# Nanobody design review: a DUF2624 family protein from Oceanobacillus

The binder covers a mostly helical surface of this Oceanobacillus protein. Aliphatic side chains and a lysine line the target's N-terminal helix, a following helix presents glutamates and tyrosines, and more tyrosines lie near the C terminus. The sequence shown may be one domain of the full protein.

Target sequence: MSVILKEIIKNKMKQLRKEELLYYSNQYGITLTETEAKHILKYIHENDFDIFSLQEIDKLHKKIAEITNHATANKAKNLFLQIITAYGLENYFQ

Starting nanobody (VHH, 114 residues): QVQLVETGGGLVQPGGSLRLSCTASGFTLSEVLTTWYRQAPGKQRELVAVIFPFDGDTNYTDSVRGRFTISRDNTKNMVYLQMNSLKPEDTAVYYCNVGGGNSWGQGTQVTVSS

This is the structural model for those sequences.
Amino acid sequence: MSVILKEIIKNKMKQLRKEELLYYSNQYGITLTETEAKHILKYIHENDFDIFSLQEIDKLHKKIAEITNHATANKAKNLFLQIITAYGLENYFQ
Amino acid sequence: QVQLVETGGGLVQPGGSLRLSCTASGFTLSEVLTTWYRQAPGKQRELVAVIFPFDGDTNYTDSVRGRFTISRDNTKNMVYLQMNSLKPEDTAVYYCNVGGGNSWGQGTQVTVSS
């Protein structure tokens, strides 16, 4: 994956809105309250989150469990792994 | 096995237009990242355009922004690259790629000659 493409993907993640997070999570069977979605996005946006870092993904998983619960966080992690595989991105994670 | 098929290339004069098409067996293109790359002789492949899964958001490299448009037809499971205002420096083999993978098709040749 090109460096330019990685930056484009990172910028798309920074632009993720609460309404989009609620819509997509619901489509994948993950029910979030508006408050939970707001807190998750605050974490992502405030931490200059690198979606290609396995360490930062693990931290995000733990943060989602704190905001919601372990069951919701596990569903989100499984969905993320499925997306990585579908996007062919596994070779780009640290 | 994924098969990527690019079509629509050809010879065109500067200022002309072409539309490239991409199909990929084994993928629903609305659910995966799709990109166009190009490679001129003796150069590395370079990113041209990207269309995101689901919402269909798009992005482009600076050299083609405003001239090229990537799009997706979910009914036909196809991705397109509309190329307008073509320049000789756009001469290359154009490849589509899905899922950020390392599998590449044969590509389609675009030649822009004065």

Residues are numbered sequentially along each chain, not by an antibody scheme. Every structure and outcome here comes from computation, and no affinity has been measured.

In the starting model, the binder's Leu33 and Thr35 (CDR1), Leu47 (framework) and Val50 (CDR2) gather around the target's Leu5. In CDR2, Phe52 and Asn59 meet the target's Ile8, while Asp55 and Asp57 form salt bridges with its Lys12. Each trial mutates the baseline, meaning the best design so far, and is compared with it.

## The N-terminal helix and the CDR3 edge

Trial 1 combines Val50→Ala in CDR2 with Gly100→Arg in CDR3, and predicted affinity is much lower. In the baseline, Val50 rests against the target's Leu5 and Ile8, while Gly100 only grazes its Tyr87, Gly88 and Tyr92. The variant has no reliable pose. Alanine may leave a hydrophobic gap, or arginine may crowd the edge of the site, but the two effects cannot be separated.

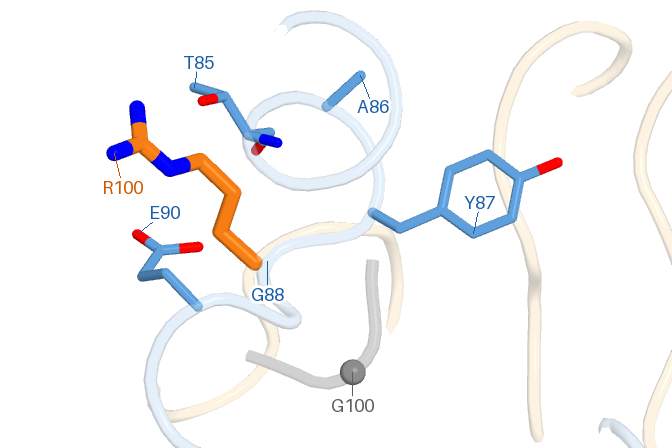
Gly100→Arg laid onto the earlier design's pose, with the old side chain in gray, the new one in orange, and target residues including Tyr87, Gly88 and Glu90 in blue. These views use one predicted model apiece and draw its polar contacts as dashes; the text goes by what most predictions agree on, which may be fewer bonds.

Trial 2 makes the single mutation Phe52→Tyr, which leaves predicted affinity far lower. Phe52 lies against the target's Ile8, Ile9 and Lys12, and the tyrosine variant cannot be placed with confidence. The only addition is a hydroxyl, so this largely nonpolar spot may lack room or a hydrogen-bond partner for it.

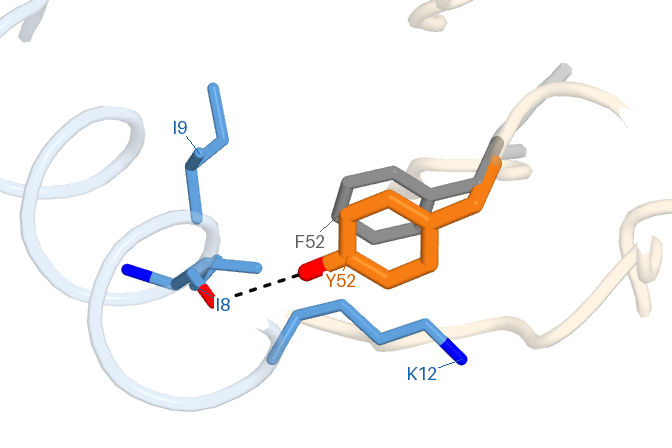
Phe52→Tyr beside the target's Ile8, Ile9 and Lys12.

Trial 3 pairs Phe52→Leu with Gly100→Pro. Predicted affinity is again much lower, and the binder's position is uncertain. Leucine offers the target's Ile8 and Ile9 less surface than the ring does, while proline stiffens CDR3 and removes a backbone NH near the target's Tyr87. Either could contribute.

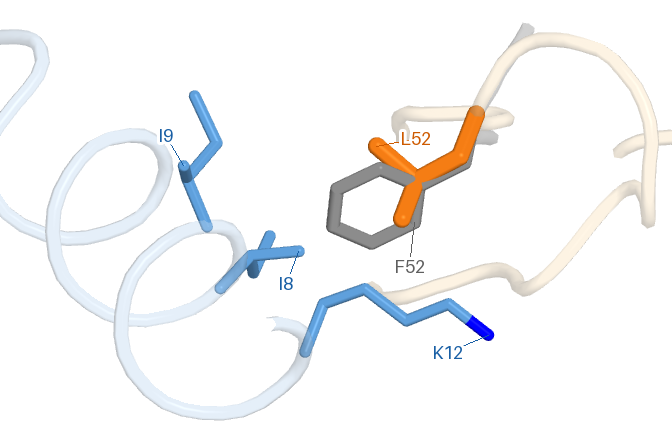
Phe52→Leu with the target's Ile8, Ile9 and Lys12.

With Phe52→Leu alone, in trial 4, predicted affinity is lower. No dependable pose emerges, which suggests that hydrophobicity alone does not replace the ring's fit against the helix. The decline is smaller than in trial 3, so Pro100 probably carries a cost of its own. The starting design remains the baseline.

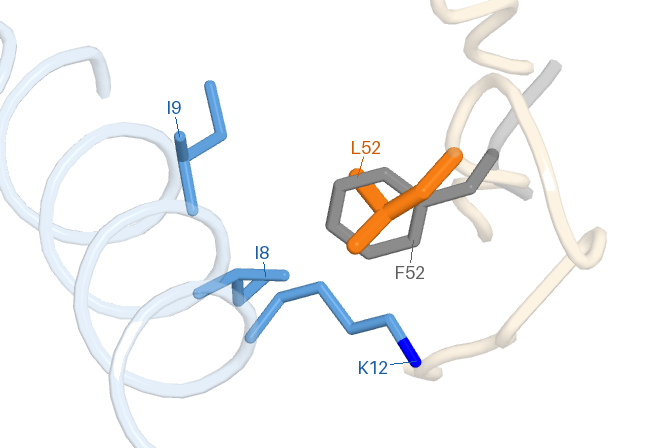
The single mutation Phe52→Leu near the target's Ile8, Ile9 and Lys12.

Trial 5 joins Phe52→Leu to Gly100→Asp, and predicted affinity is higher. Leu52 retains only the contact with the target's Lys12. Asp100, however, forms a backbone-to-backbone hydrogen bond with the target's Tyr87, and both touches and hydrogen-bonds to its Tyr92. The pose shifts: binder Leu33 gains contact with Ile9 and a backbone hydrogen bond to Tyr87, binder Phe54 reaches Tyr23, and binder Thr35 leaves Leu5.

Since Leu52 alone is unfavorable, the gain can be credited to Asp100, which plausibly anchors a formerly loose edge. Both mutations enter the baseline.

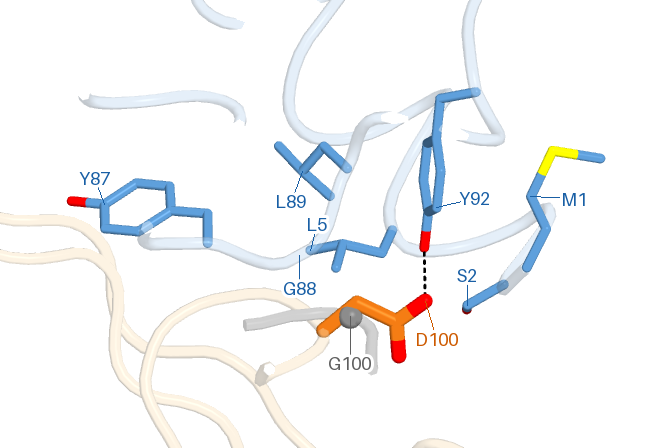
Gly100→Asp among target residues including Tyr87, Gly88, Leu89 and Tyr92.

## CDR2 and the helix bearing Tyr23

Trial 6 introduces Phe54→Val and Asp55→Pro in CDR2, giving a far lower predicted affinity. In the baseline, Phe54 lies against the target's Tyr23 and Tyr24, and Asp55 pairs with its Lys12 while sitting close to its Glu20. The variant yields no trustworthy pose. Lost aromatic contact, a lost salt bridge and a distorted loop are all possible causes.

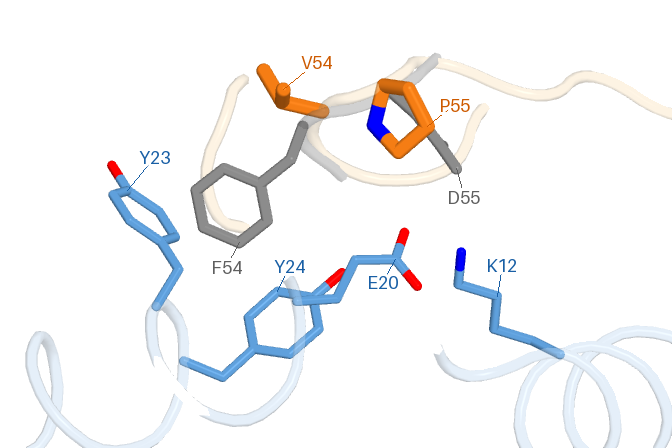
Phe54→Val and Asp55→Pro laid onto the earlier design's pose, with the target's Lys12, Glu20, Tyr23 and Tyr24.

Trial 7 tests Asp55→Phe, and predicted affinity is much higher. The salt bridge from this position to the target's Lys12 disappears, but so does the like-charge pairing with Glu20. The new ring settles against the target's Glu19, Glu20, Tyr23 and Tyr24. Tyrosine rings and the methylene groups of glutamates can make a good bed for an aromatic side chain, which likely explains the gain.

There are apparent costs: binder Asp57 now lies near Glu20, Leu33 leaves Leu5, and Asn102 loses a hydrogen bond to the backbone of the target's Thr85. The benefit outweighs them, and Phe55 is carried forward.

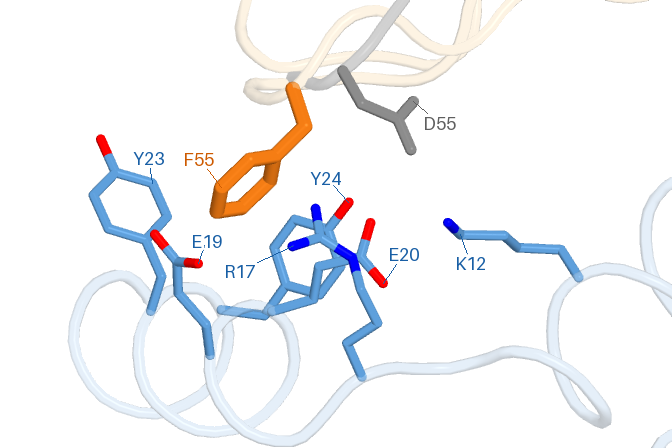
Asp55→Phe with target residues including Glu19, Glu20, Tyr23 and Tyr24.

## Between Ile9, Tyr24 and Tyr87

In trial 8, Leu33→Ile in CDR1 and Gly99→Ala in CDR3 together give lower predicted affinity. Ile33 preserves leucine's contacts with the target's Ile9 and Tyr87, including the backbone hydrogen bond. Ala99 meets Tyr87 more fully than glycine does, and binder Glu31 gains a backbone hydrogen bond to the target's Tyr28. These contacts do not explain the decline, and the baseline stands.

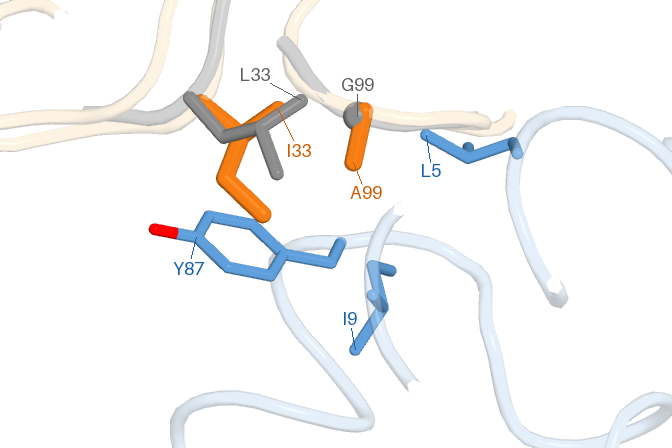
Leu33→Ile and Gly99→Ala around the target's Leu5, Ile9 and Tyr87.

Trial 9 makes Leu52→Phe and Phe54→Tyr. Predicted affinity comes out higher. The restored Phe52 reaches the target's Ile8 as well as Lys12, while Tyr54 keeps the contacts of Phe54 with Tyr23, Tyr24 and Gln27. Binder Asp57 adds a salt bridge to the target's Arg17, and Val50 loses touch with Ile8. Better coverage of the helix by Phe52 would agree with trial 4, though this trial alone cannot assign the credit. Both mutations join the baseline.

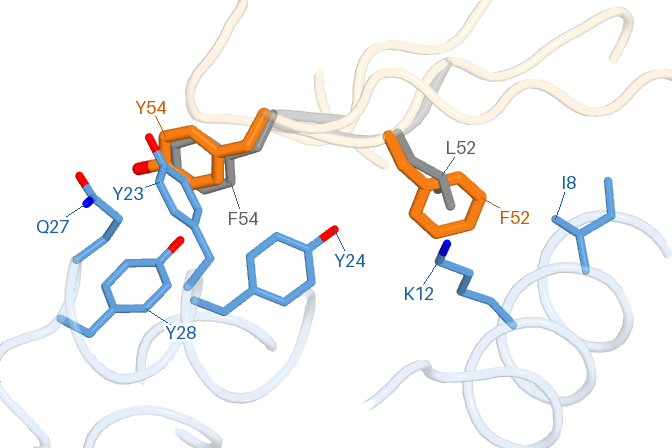
Leu52→Phe and Phe54→Tyr with target residues including Ile8, Lys12, Tyr23, Tyr24 and Gln27.

Trial 10 combines Phe55→Trp with Gly99→Tyr, and predicted affinity is far lower. Trp55 still meets the target's Glu20, Tyr23 and Tyr24 but no longer Glu19, and Tyr99 leans on the target's Tyr87. Binder Val50 regains Leu5 and Ile8. Meanwhile, Leu33 loses its backbone hydrogen bond to Tyr87, Val98 its contact with that residue, and Asp57 its salt bridge to Arg17. One or both larger rings may push the binder out of register.

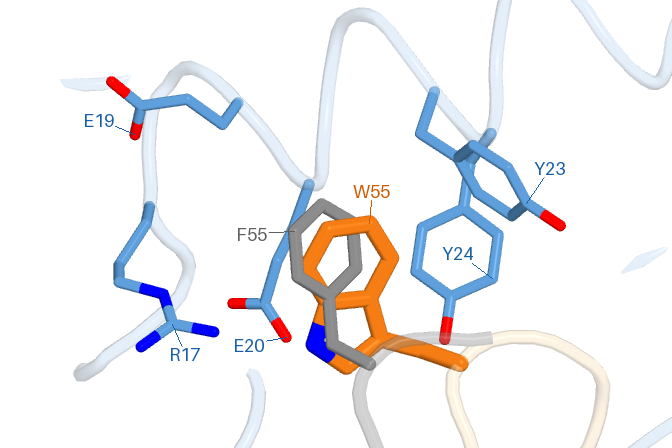
Phe55→Trp beside the target's Arg17, Glu19, Glu20, Tyr23 and Tyr24.

Leu33→Pro and Tyr54→Glu make up trial 11, where predicted affinity is much lower. The model finds no convincing placement. Proline could disturb the CDR1 backbone that hydrogen-bonds to the target's Tyr87. Glutamate replaces a ring lying against Tyr23, Tyr24 and Gln27 with a negative charge, on a helix that already carries acids. Neither mutation is tested alone.

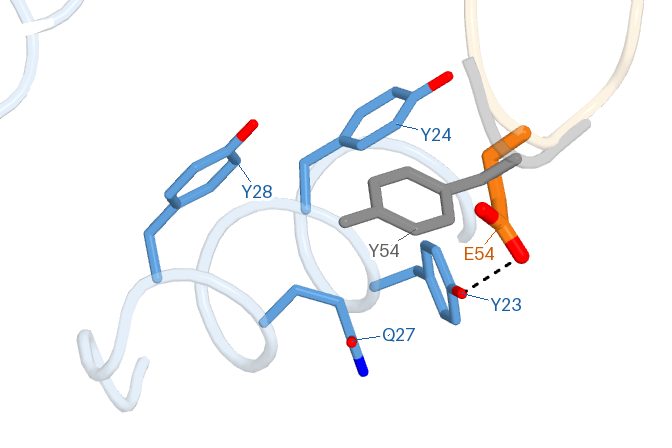
Tyr54→Glu near the target's Tyr23, Tyr24, Gln27 and Tyr28.

Trial 12 changes neighboring CDR1 residues, Val32→Pro and Leu33→Trp, and the result is a far lower predicted affinity. Pro32 still touches the target's Tyr87, as valine does. Trp33 keeps Ile9 but gives up both the contact and the backbone hydrogen bond with Tyr87, and binder Tyr54 loses Gln27. New contacts from binder Phe27 to Tyr87, Leu29 to Ile83 and Val50 to Ile8 do not compensate. Tryptophan may be too bulky for the space leucine fills, although proline could also reshape the loop.

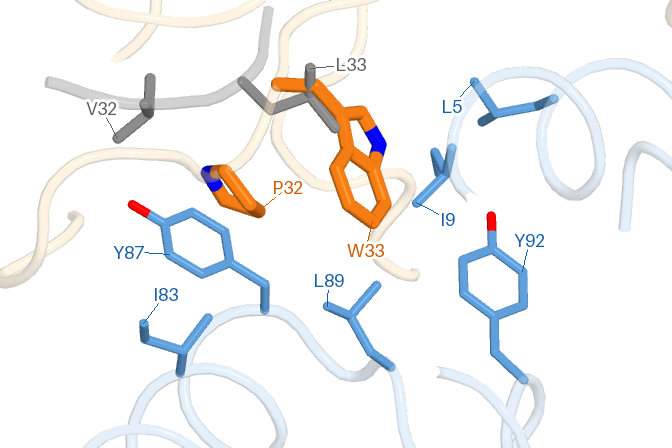
Val32→Pro and Leu33→Trp with target residues including Ile9, Ile83 and Tyr87.

Trial 13 makes Tyr54→Phe alone, and predicted affinity is essentially unchanged. Phenylalanine keeps the contacts with the target's Tyr23, Tyr24 and Gln27 and also touches Tyr28. The hydroxyl therefore seems dispensable, which points to Phe52 as the source of the gain in trial 9. The baseline retains Tyr54.

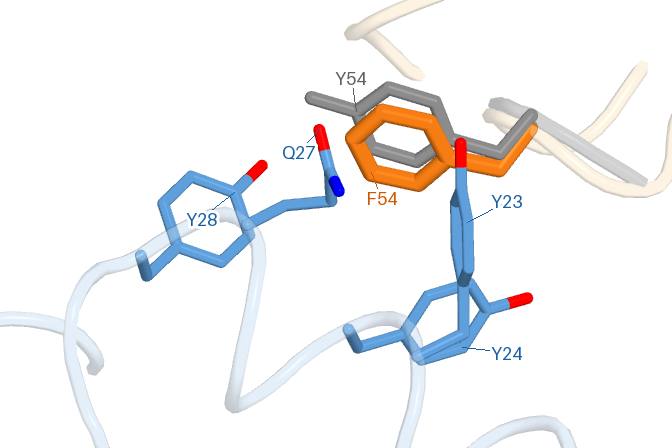
Tyr54→Phe beside the target's Tyr23, Tyr24, Gln27 and Tyr28.

## CDR3 and its neighbors around Tyr87 and Tyr92

Trial 14 pairs Leu33→Ile with Val98→Gly in CDR3. Predicted affinity is much lower. Ile33 now only brushes the target's Ile9 and Tyr87, and Gly98 has no lasting contact where valine meets Tyr87. Binder Asp100 loses its hydrogen bonds to Tyr87 and Tyr92, and Tyr54 leaves Gln27. Because Ile33 holds its contacts in trial 8, removing the valine is the likelier cause of this loosening, though the two trials use different baselines.

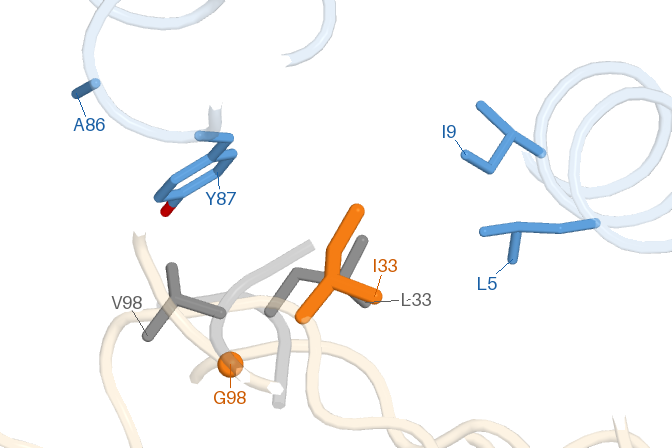
Leu33→Ile and Val98→Gly with the target's Leu5, Ile9, Ala86 and Tyr87.

For Asp57→Glu and Asp100→Asn, in trial 15, predicted affinity is far lower. Glu57 keeps the salt bridge to the target's Lys12 and stays near Glu20, but loses Arg17. Asn100 still hydrogen-bonds to the target's Tyr92 and touches Met1 and Leu89, yet the backbone hydrogen bonds to Tyr87 from both this position and Leu33 are gone. Binder Thr35 and Val50 return to Leu5, and Val50 to Ile8. Both substitutions are conservative, so side-chain length at 57, charge at 100, or both appear to matter.

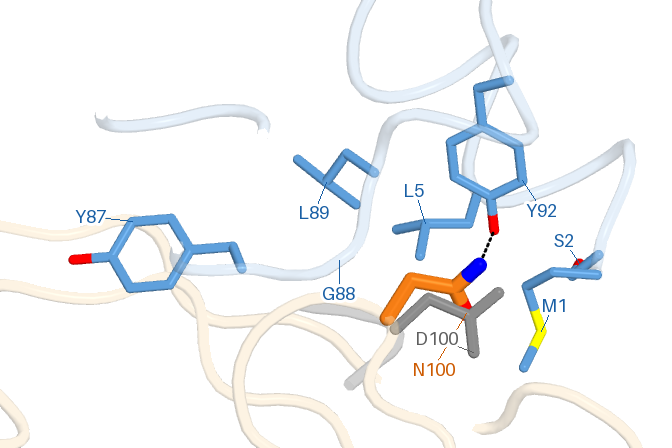
Asp100→Asn among target residues including Met1, Tyr87, Leu89 and Tyr92.

Trial 16 brings Val98→Leu and Gly99→Pro into CDR3, and predicted affinity is much lower than the baseline's. Leu98 fails to maintain valine's contact with the target's Tyr87, and Pro99 only skims Met1 and Leu89. Binder Leu33 loses its hold on Tyr87, and Asp100 its hydrogen bond to Tyr92. Phe27 reaches Tyr87, and Thr35 and Val50 reach Leu5, without making up the difference. A reshaped CDR3 is a plausible explanation.

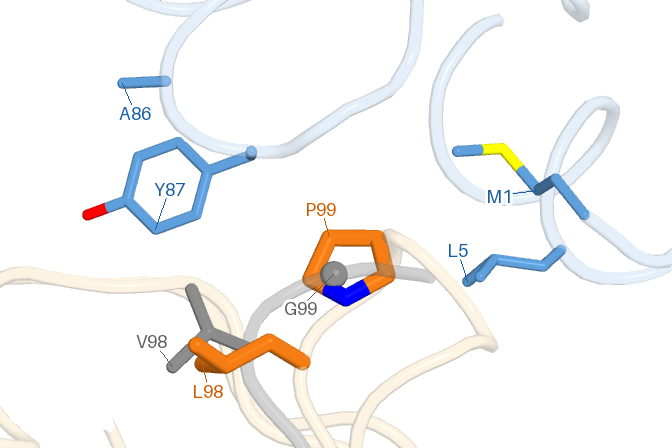
Val98→Leu and Gly99→Pro near the target's Met1, Leu5, Ala86 and Tyr87.

## What the target wants from a binder

The best design is the one from trial 9. It differs from the start by Phe54→Tyr, Asp55→Phe and Gly100→Asp, with Phe52 restored. Its interface is modelled with confidence, and its predicted affinity is much higher than that of the starting design.

Final sequence: QVQLVETGGGLVQPGGSLRLSCTASGFTLSEVLTTWYRQAPGKQRELVAVIFPYFGDTNYTDSVRGRFTISRDNTKNMVYLQMNSLKPEDTAVYYCNVGDGNSWGQGTQVTVSS

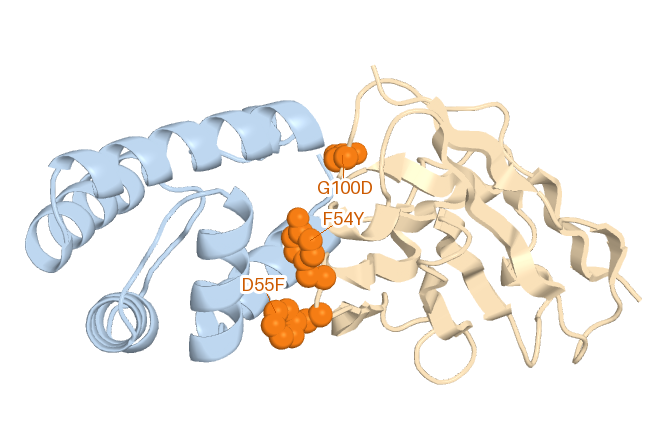
The whole final complex, with the target in pale blue, the binder in pale orange and the side chains that differ from the start as orange spheres.

On the target's N-terminal helix, the predictions favor phenylalanine at binder position 52, against Ile8 and Lys12, over leucine or tyrosine. Binder Leu47 covers Ile4 and Leu5, and Asn59 meets Ile8, though neither is varied. Asp57 pairs with the target's Lys12 and Arg17.

On the helix bearing Tyr23 and Tyr24, they favor aromatic side chains: phenylalanine at 55 in place of an acid near Glu20, and either tyrosine or phenylalanine at 54. Binder Pro53 adds a backbone hydrogen bond to Tyr24.

Around the target's Tyr87, they favor the compact aliphatic group of Val32, Leu33 and Val98, with glycine at 99 and aspartate at 100 reaching Tyr92. Backbone hydrogen bonds to Tyr87 from positions 33 and 100 accompany the best design, and several much poorer variants lose one or both. Extra contact with Leu5 does not rescue those variants.

The predictions argue against new prolines in these loops, tryptophan at 33 or 55, side chains at 99, and replacing Val98 or the aspartates at 57 and 100. These warnings come from paired mutations, so each is less certain than the single-mutation evidence for Phe52 and Phe55.